# Mutants of a minibinder against a bacterial AMP-binding protein

The target is a bacterial AMP-binding protein.

Target sequence: MKSPSEILPAAAQRYGDKVALIYGGRSFSFNELNDASDRIATALVDRGVRPGQTVSLFSQNRWEWLAAYHGALKAGAVVNPVNVMLTAEELAYVLSDCGSVALFRRCRAGPRRTCPGRAIT

Starting binder sequence: GEFIGFKVSDDHSVDMVKGMSEEILKYFDEIYDTGSKKILEEFRKKFKDNKRSKEIYKVLKRELDAN

All structures and binding outcomes come from computational prediction, and none is measured.

(1) The M16D/K18Y mutant is predicted to bind far worse than the starting binder, which remains the parent sequence. In the parent, binder M16 lies against target R47 and A102, while binder K18 forms a backbone hydrogen bond with target V101. The mutant cannot be placed reliably on the target. Losing the methionine packing is a plausible cause, but the two mutations are not separated.

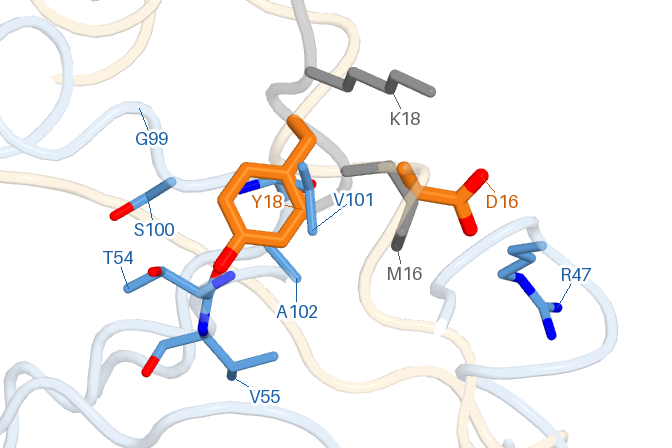
M16D and K18Y, overlaid on the parent's pose near target R47, V101 and A102, with old side chains gray, new ones orange and target residues blue. Throughout, dashed lines are the polar contacts of just the one model drawn; the text follows the consensus of the predictions, so the two can differ.

(2) According to the structural model, S9F with V14I leaves binding about the same. Binder F9 gives up the serine's hydrogen bond to target E64 but reaches target A36, I40, A67 and F104, and binder I14 adds target L44. Meanwhile, binder F6 loses target I40 and L44, so the new packing may only replace old packing. Neither mutation is kept.

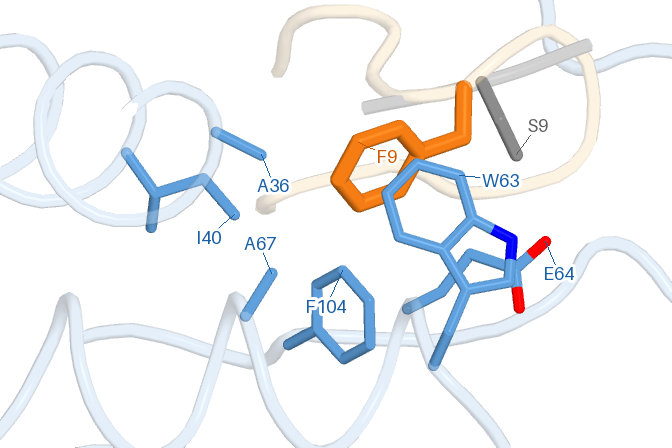
S9F with target A36, I40, W63, E64, A67 and F104.

(3) M16P in the binder is expected to lower affinity sharply. The methionine, in the binder's second strand, contacts target R47 and A102, whereas the mutant has no dependable binding pose. Proline both removes the long nonpolar side chain and restricts the backbone, and either effect could be responsible. M16 is retained.

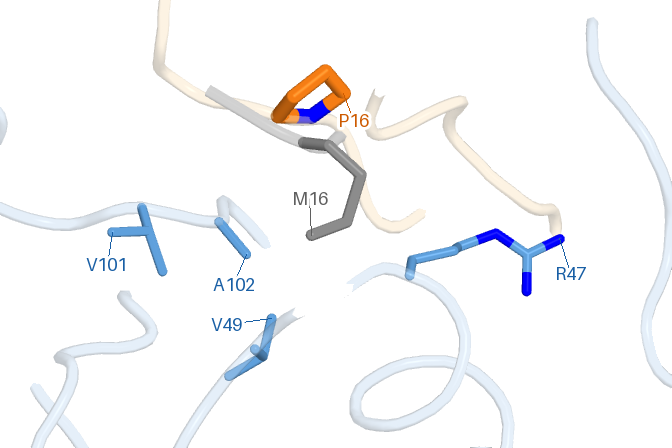
M16P near target R47, V49, V101 and A102.

(4) Following H12T, the complex shows essentially unchanged predicted binding. Threonine loses the histidine's hydrogen bond to target S59 but still touches target R62, E64, F104 and R106, which suggests that the bond is dispensable. The parent sequence stands.

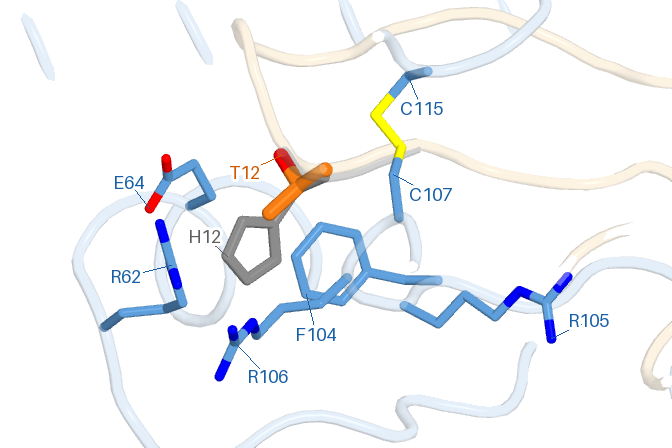
H12T among target R62, E64, F104 and R106.

(5) With I4Q and D29N, binding is expected to increase greatly relative to the parent sequence. Binder I4 has no stable target contact, whereas Q4 makes a backbone hydrogen bond to target R47. In the binder's first helix, N29 trades the aspartate's salt bridge with target R105 for a hydrogen bond to the backbone of target A88 and contact with target L91. A neutral amide may suit this nonpolar patch better than a charge, although neither mutation can be credited alone. The double mutant becomes the parent sequence.

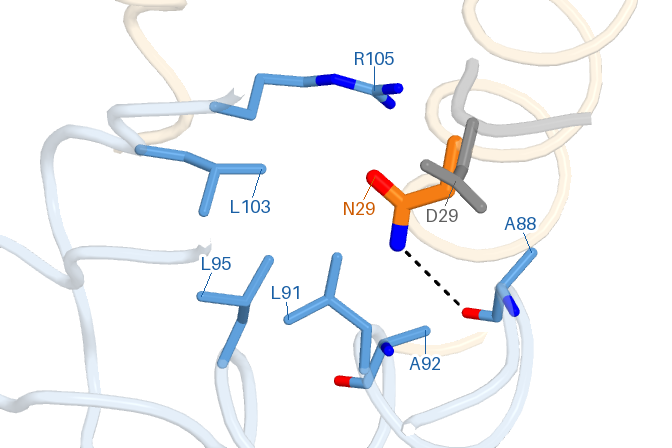
D29N beside target A88, L91 and R105.

(6) The E2R mutant performs on par with the parent sequence in the prediction. Glutamate and arginine both only graze target R47 from the binder's N-terminal loop, which probably explains why reversing the charge matters little. The mutation is not kept.

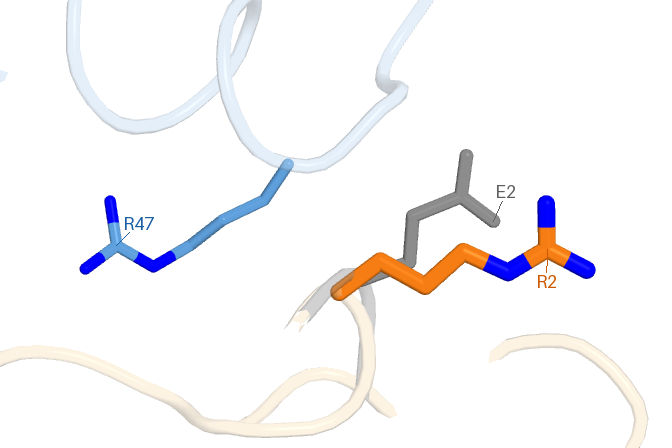
E2R and target R47.

(7) In the model, K7I with V8I strongly decreases binding. In the parent's first strand, K7 hydrogen-bonds to the backbone of target C115, G117 and I120, and binder V8 rests on target I40, E64 and F104. In the mutant, both isoleucines instead lie along target L103 to R105, the segment normally paired with the binder's second strand. This rearrangement probably underlies the loss, and the pair is discarded.

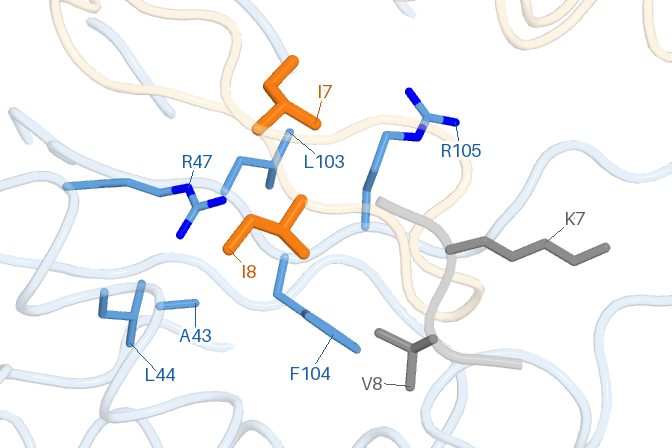
K7I and V8I, with the parent overlaid on the mutant's pose, near target L103, F104 and R105.

(8) Y32W is expected to leave affinity intact. Tryptophan in the binder's first helix keeps the tyrosine's contacts with target R105 and C107 and adds a hydrogen bond to the backbone of target R106. The extra bond brings no evident benefit, and the parent sequence is unchanged.

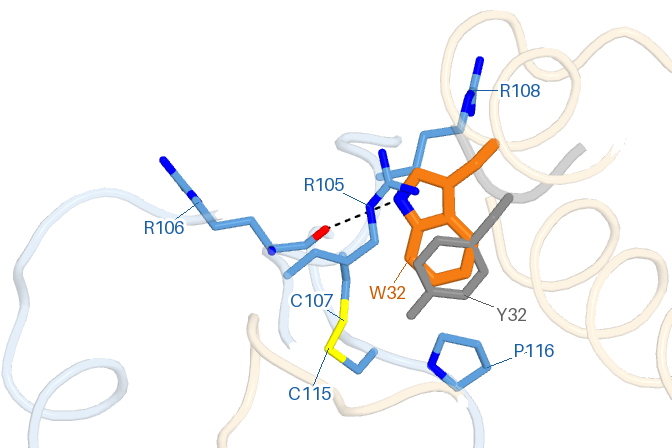
Y32W with target R105, R106 and C107.

(9) After V17I, the complex shows similar computed binding. This binder loop residue keeps its backbone hydrogen bond with target V101, and the larger side chain also reaches target L95 and L103. Binder K7 loses some contacts at the same time, possibly offsetting the added packing. V17 stays.

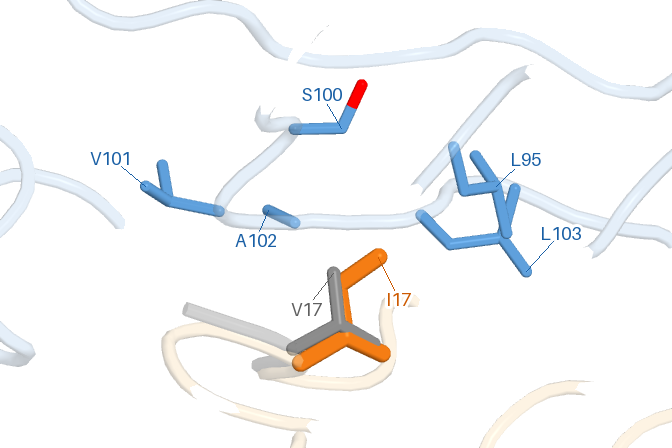
V17I among target L95, V101, A102 and L103.

(10) With V8I alone, binding is expected to stay level with the parent sequence. Isoleucine sits on target I40, E64 and F104 just as valine does. The large loss in mutant 7 therefore points to K7I, by itself or in combination with V8I. The mutation is not carried forward.

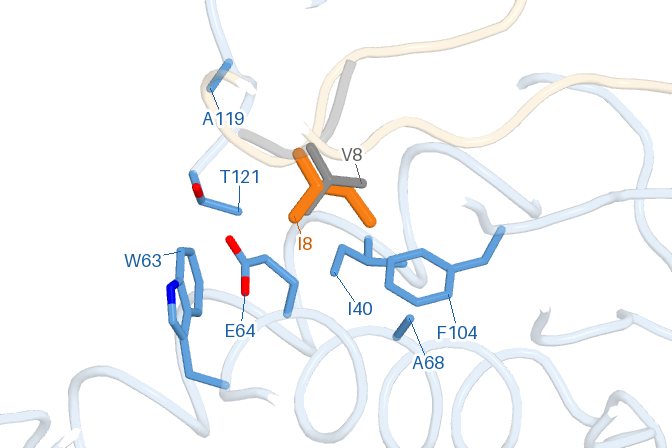
V8I with target I40, E64, F104 and T121.

(11) The Y32L mutant is predicted to perform better than the parent sequence. Leucine keeps contact with target R105 but gives up target C107. Around it, binder D15 and E63 gain salt bridges to target R105, binder D33 loses one, and binder R62 meets target P116. Since tryptophan brings no gain here, a smaller, nonaromatic side chain may let neighboring residues settle more favorably around the target arginine. Y32L joins the parent sequence.

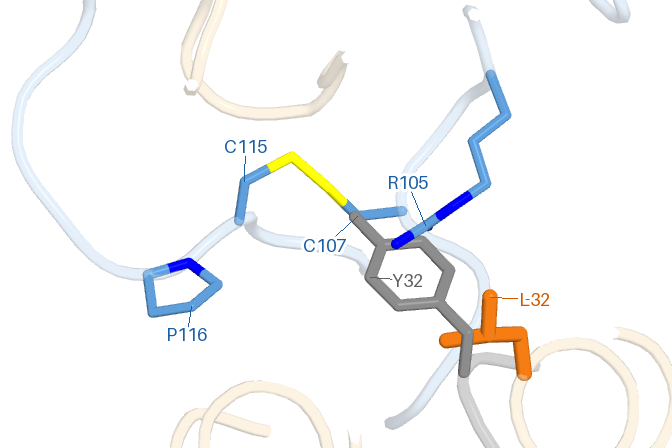
Y32L near target R105, C107 and P116.

(12) According to the model, E22R decreases binding. From the binder's first helix, both side chains touch target A92, Y93 and S96, so the local contacts do not explain the decline. Farther away, binder K7 and V8 lose hydrogen bonds to target C115, G117 and T121, but the link to the mutation is unclear. E22 is retained.

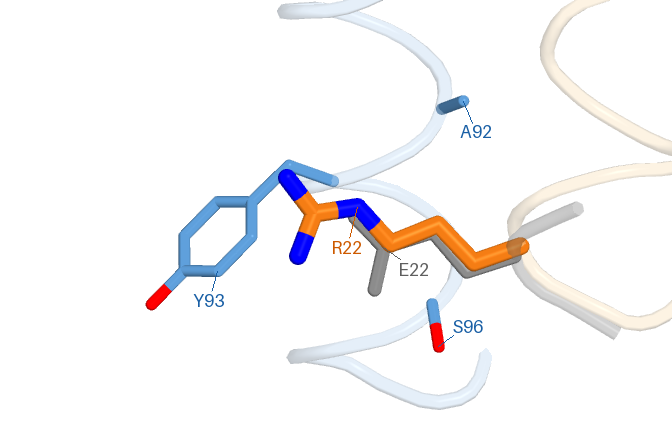
E22R beside target A92, Y93 and S96.

(13) D15Y in the binder's second strand is expected to raise affinity. Tyrosine preserves the backbone pairing with target L103 and the contact with target R105, without the aspartate's salt bridge. Binder D33 regains its bridge to that arginine, and binder L32 gains contact with target C107 and a backbone hydrogen bond with target R108. An aromatic ring may offer the arginine a good packing surface while binder D33 balances its charge. This mutant becomes the parent sequence.

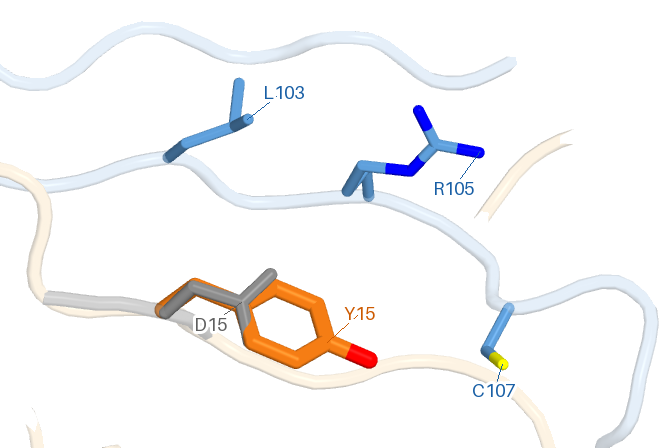
D15Y with target L103, R105 and C107.

(14) Following S13G and V14L, the complex shows impaired predicted binding. Binder G13 keeps the backbone hydrogen bond with target R105, and binder L14 touches target L44 as well as F104, while binder F6 loses target L44. Glycine may destabilize the second strand, or leucine may crowd the binder's phenylalanine, but the effects cannot be separated. Both mutations are dropped.

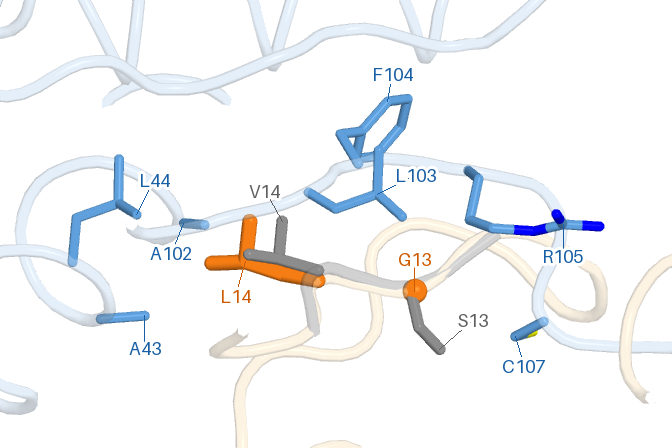
S13G and V14L near target L44, F104 and R105.

(15) With F6N, binding is expected to decrease relative to the parent sequence. Binder F6, in the first strand, covers I40, A43, L44 and R47 on a target helix, whereas asparagine only brushes target R47. A small polar side chain appears to be a poor match for this largely hydrophobic surface. F6 is retained.

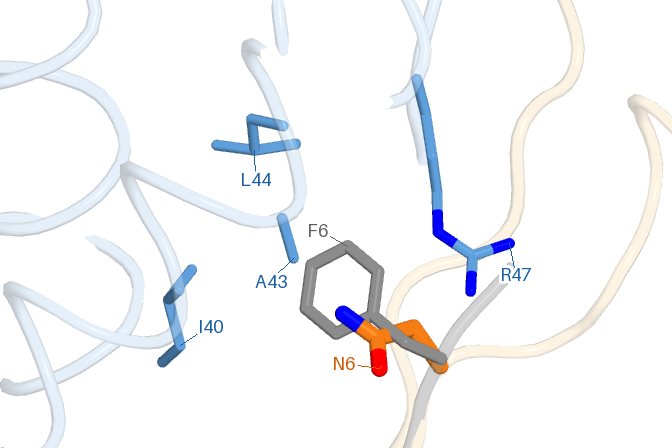
F6N with target I40, A43, L44 and R47.

(16) The D10G/E22K mutant is predicted to perform on par with the parent sequence. Glycine removes a binder loop contact with target R118, and lysine keeps the glutamate's contacts with target A92, Y93 and S96. Unless D10G masks a penalty, positive charge alone seems not to explain the E22R result. Neither mutation is adopted.

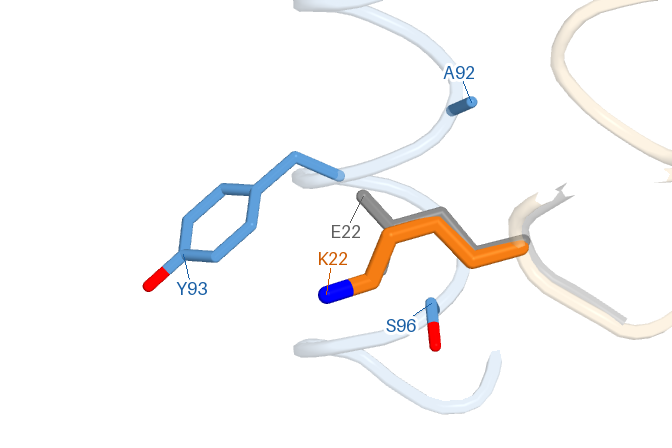
E22K beside target A92, Y93 and S96.

(17) In the structural model, H12Y leaves binding unaffected. Tyrosine touches target S59 without the histidine's hydrogen bond and keeps contact with target R62, E64, F104, R105 and R106. Together with H12T, this suggests that the site accepts side chains of quite different sizes. The parent sequence stands.

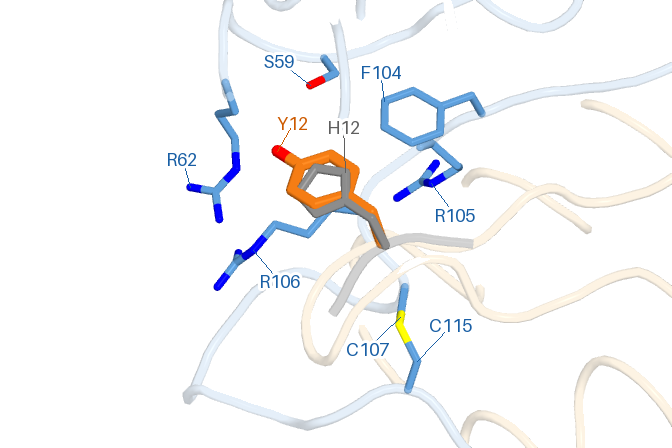
H12Y among target S59, R62, F104 and R106.

(18) S9D with G35K is expected to leave affinity about the same. Binder D9 loses the serine's contact with target W63 and its hydrogen bond to target E64, and places a negative charge near that glutamate. Binder loop position 35 only skims the target, at A109 before and R108 after. Binder D11 also loses its salt bridges to target R62 and R106. The contacts do not explain why these losses are tolerated, and the pair is not kept.

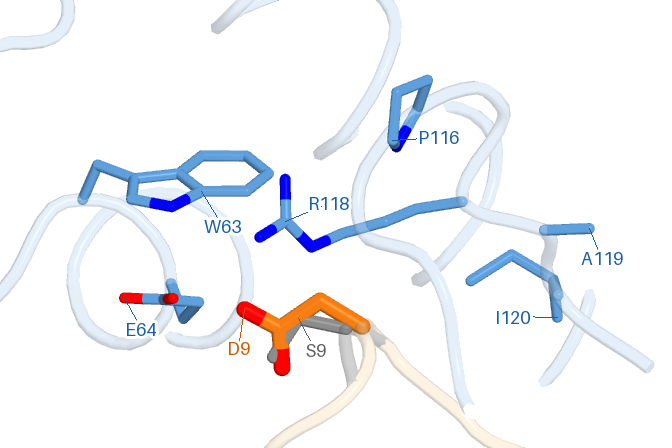
S9D near target W63, E64 and R118.

The best design overall is mutant 13, which carries I4Q, D15Y, D29N and Y32L and is predicted to bind far better than the starting binder.

Final binder sequence: GEFQGFKVSDDHSVYMVKGMSEEILKYFNEILDTGSKKILEEFRKKFKDNKRSKEIYKVLKRELDAN

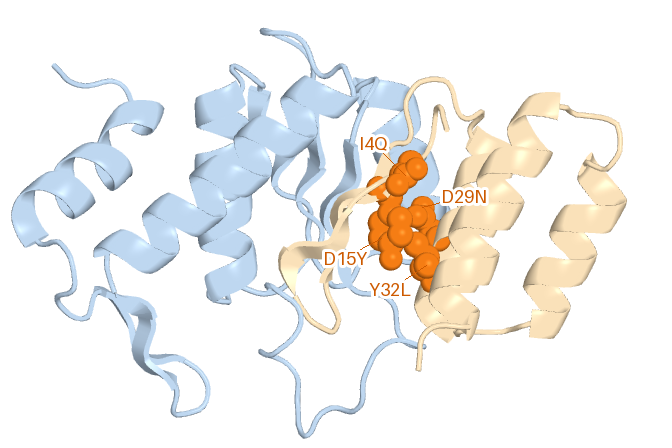
The final complex, with the target pale blue, the binder pale orange and the side chains that differ from the start as orange spheres.

Against this target, the predictions favor a binder whose residues 11 to 18 pair backbone to backbone with target V101 to C107, supported by nonpolar side chains. The clearest case is a large hydrophobic residue at binder position 6, facing the target helix from I40 to R47. Methionine is favored at binder position 16, and either valine or isoleucine at position 8 can cover target I40 and F104.

Around target R105, the predictions favor tyrosine over aspartate at binder position 15 and leucine over an aromatic residue at position 32, with binder D33 supplying a salt bridge. The neutral amides Q4 and N29 in the binder are favored as a pair. Binder positions 2, 12 and 17 tolerate the mutations tried, as do positions 9, 10 and 35 within double mutants, so added contacts do not necessarily improve predicted binding.

The predictions argue against proline at binder position 16, asparagine at 6 and arginine at 22, and against the combinations M16D/K18Y, K7I/V8I and S13G/V14L, all of which alter the binder strands that lie along the target.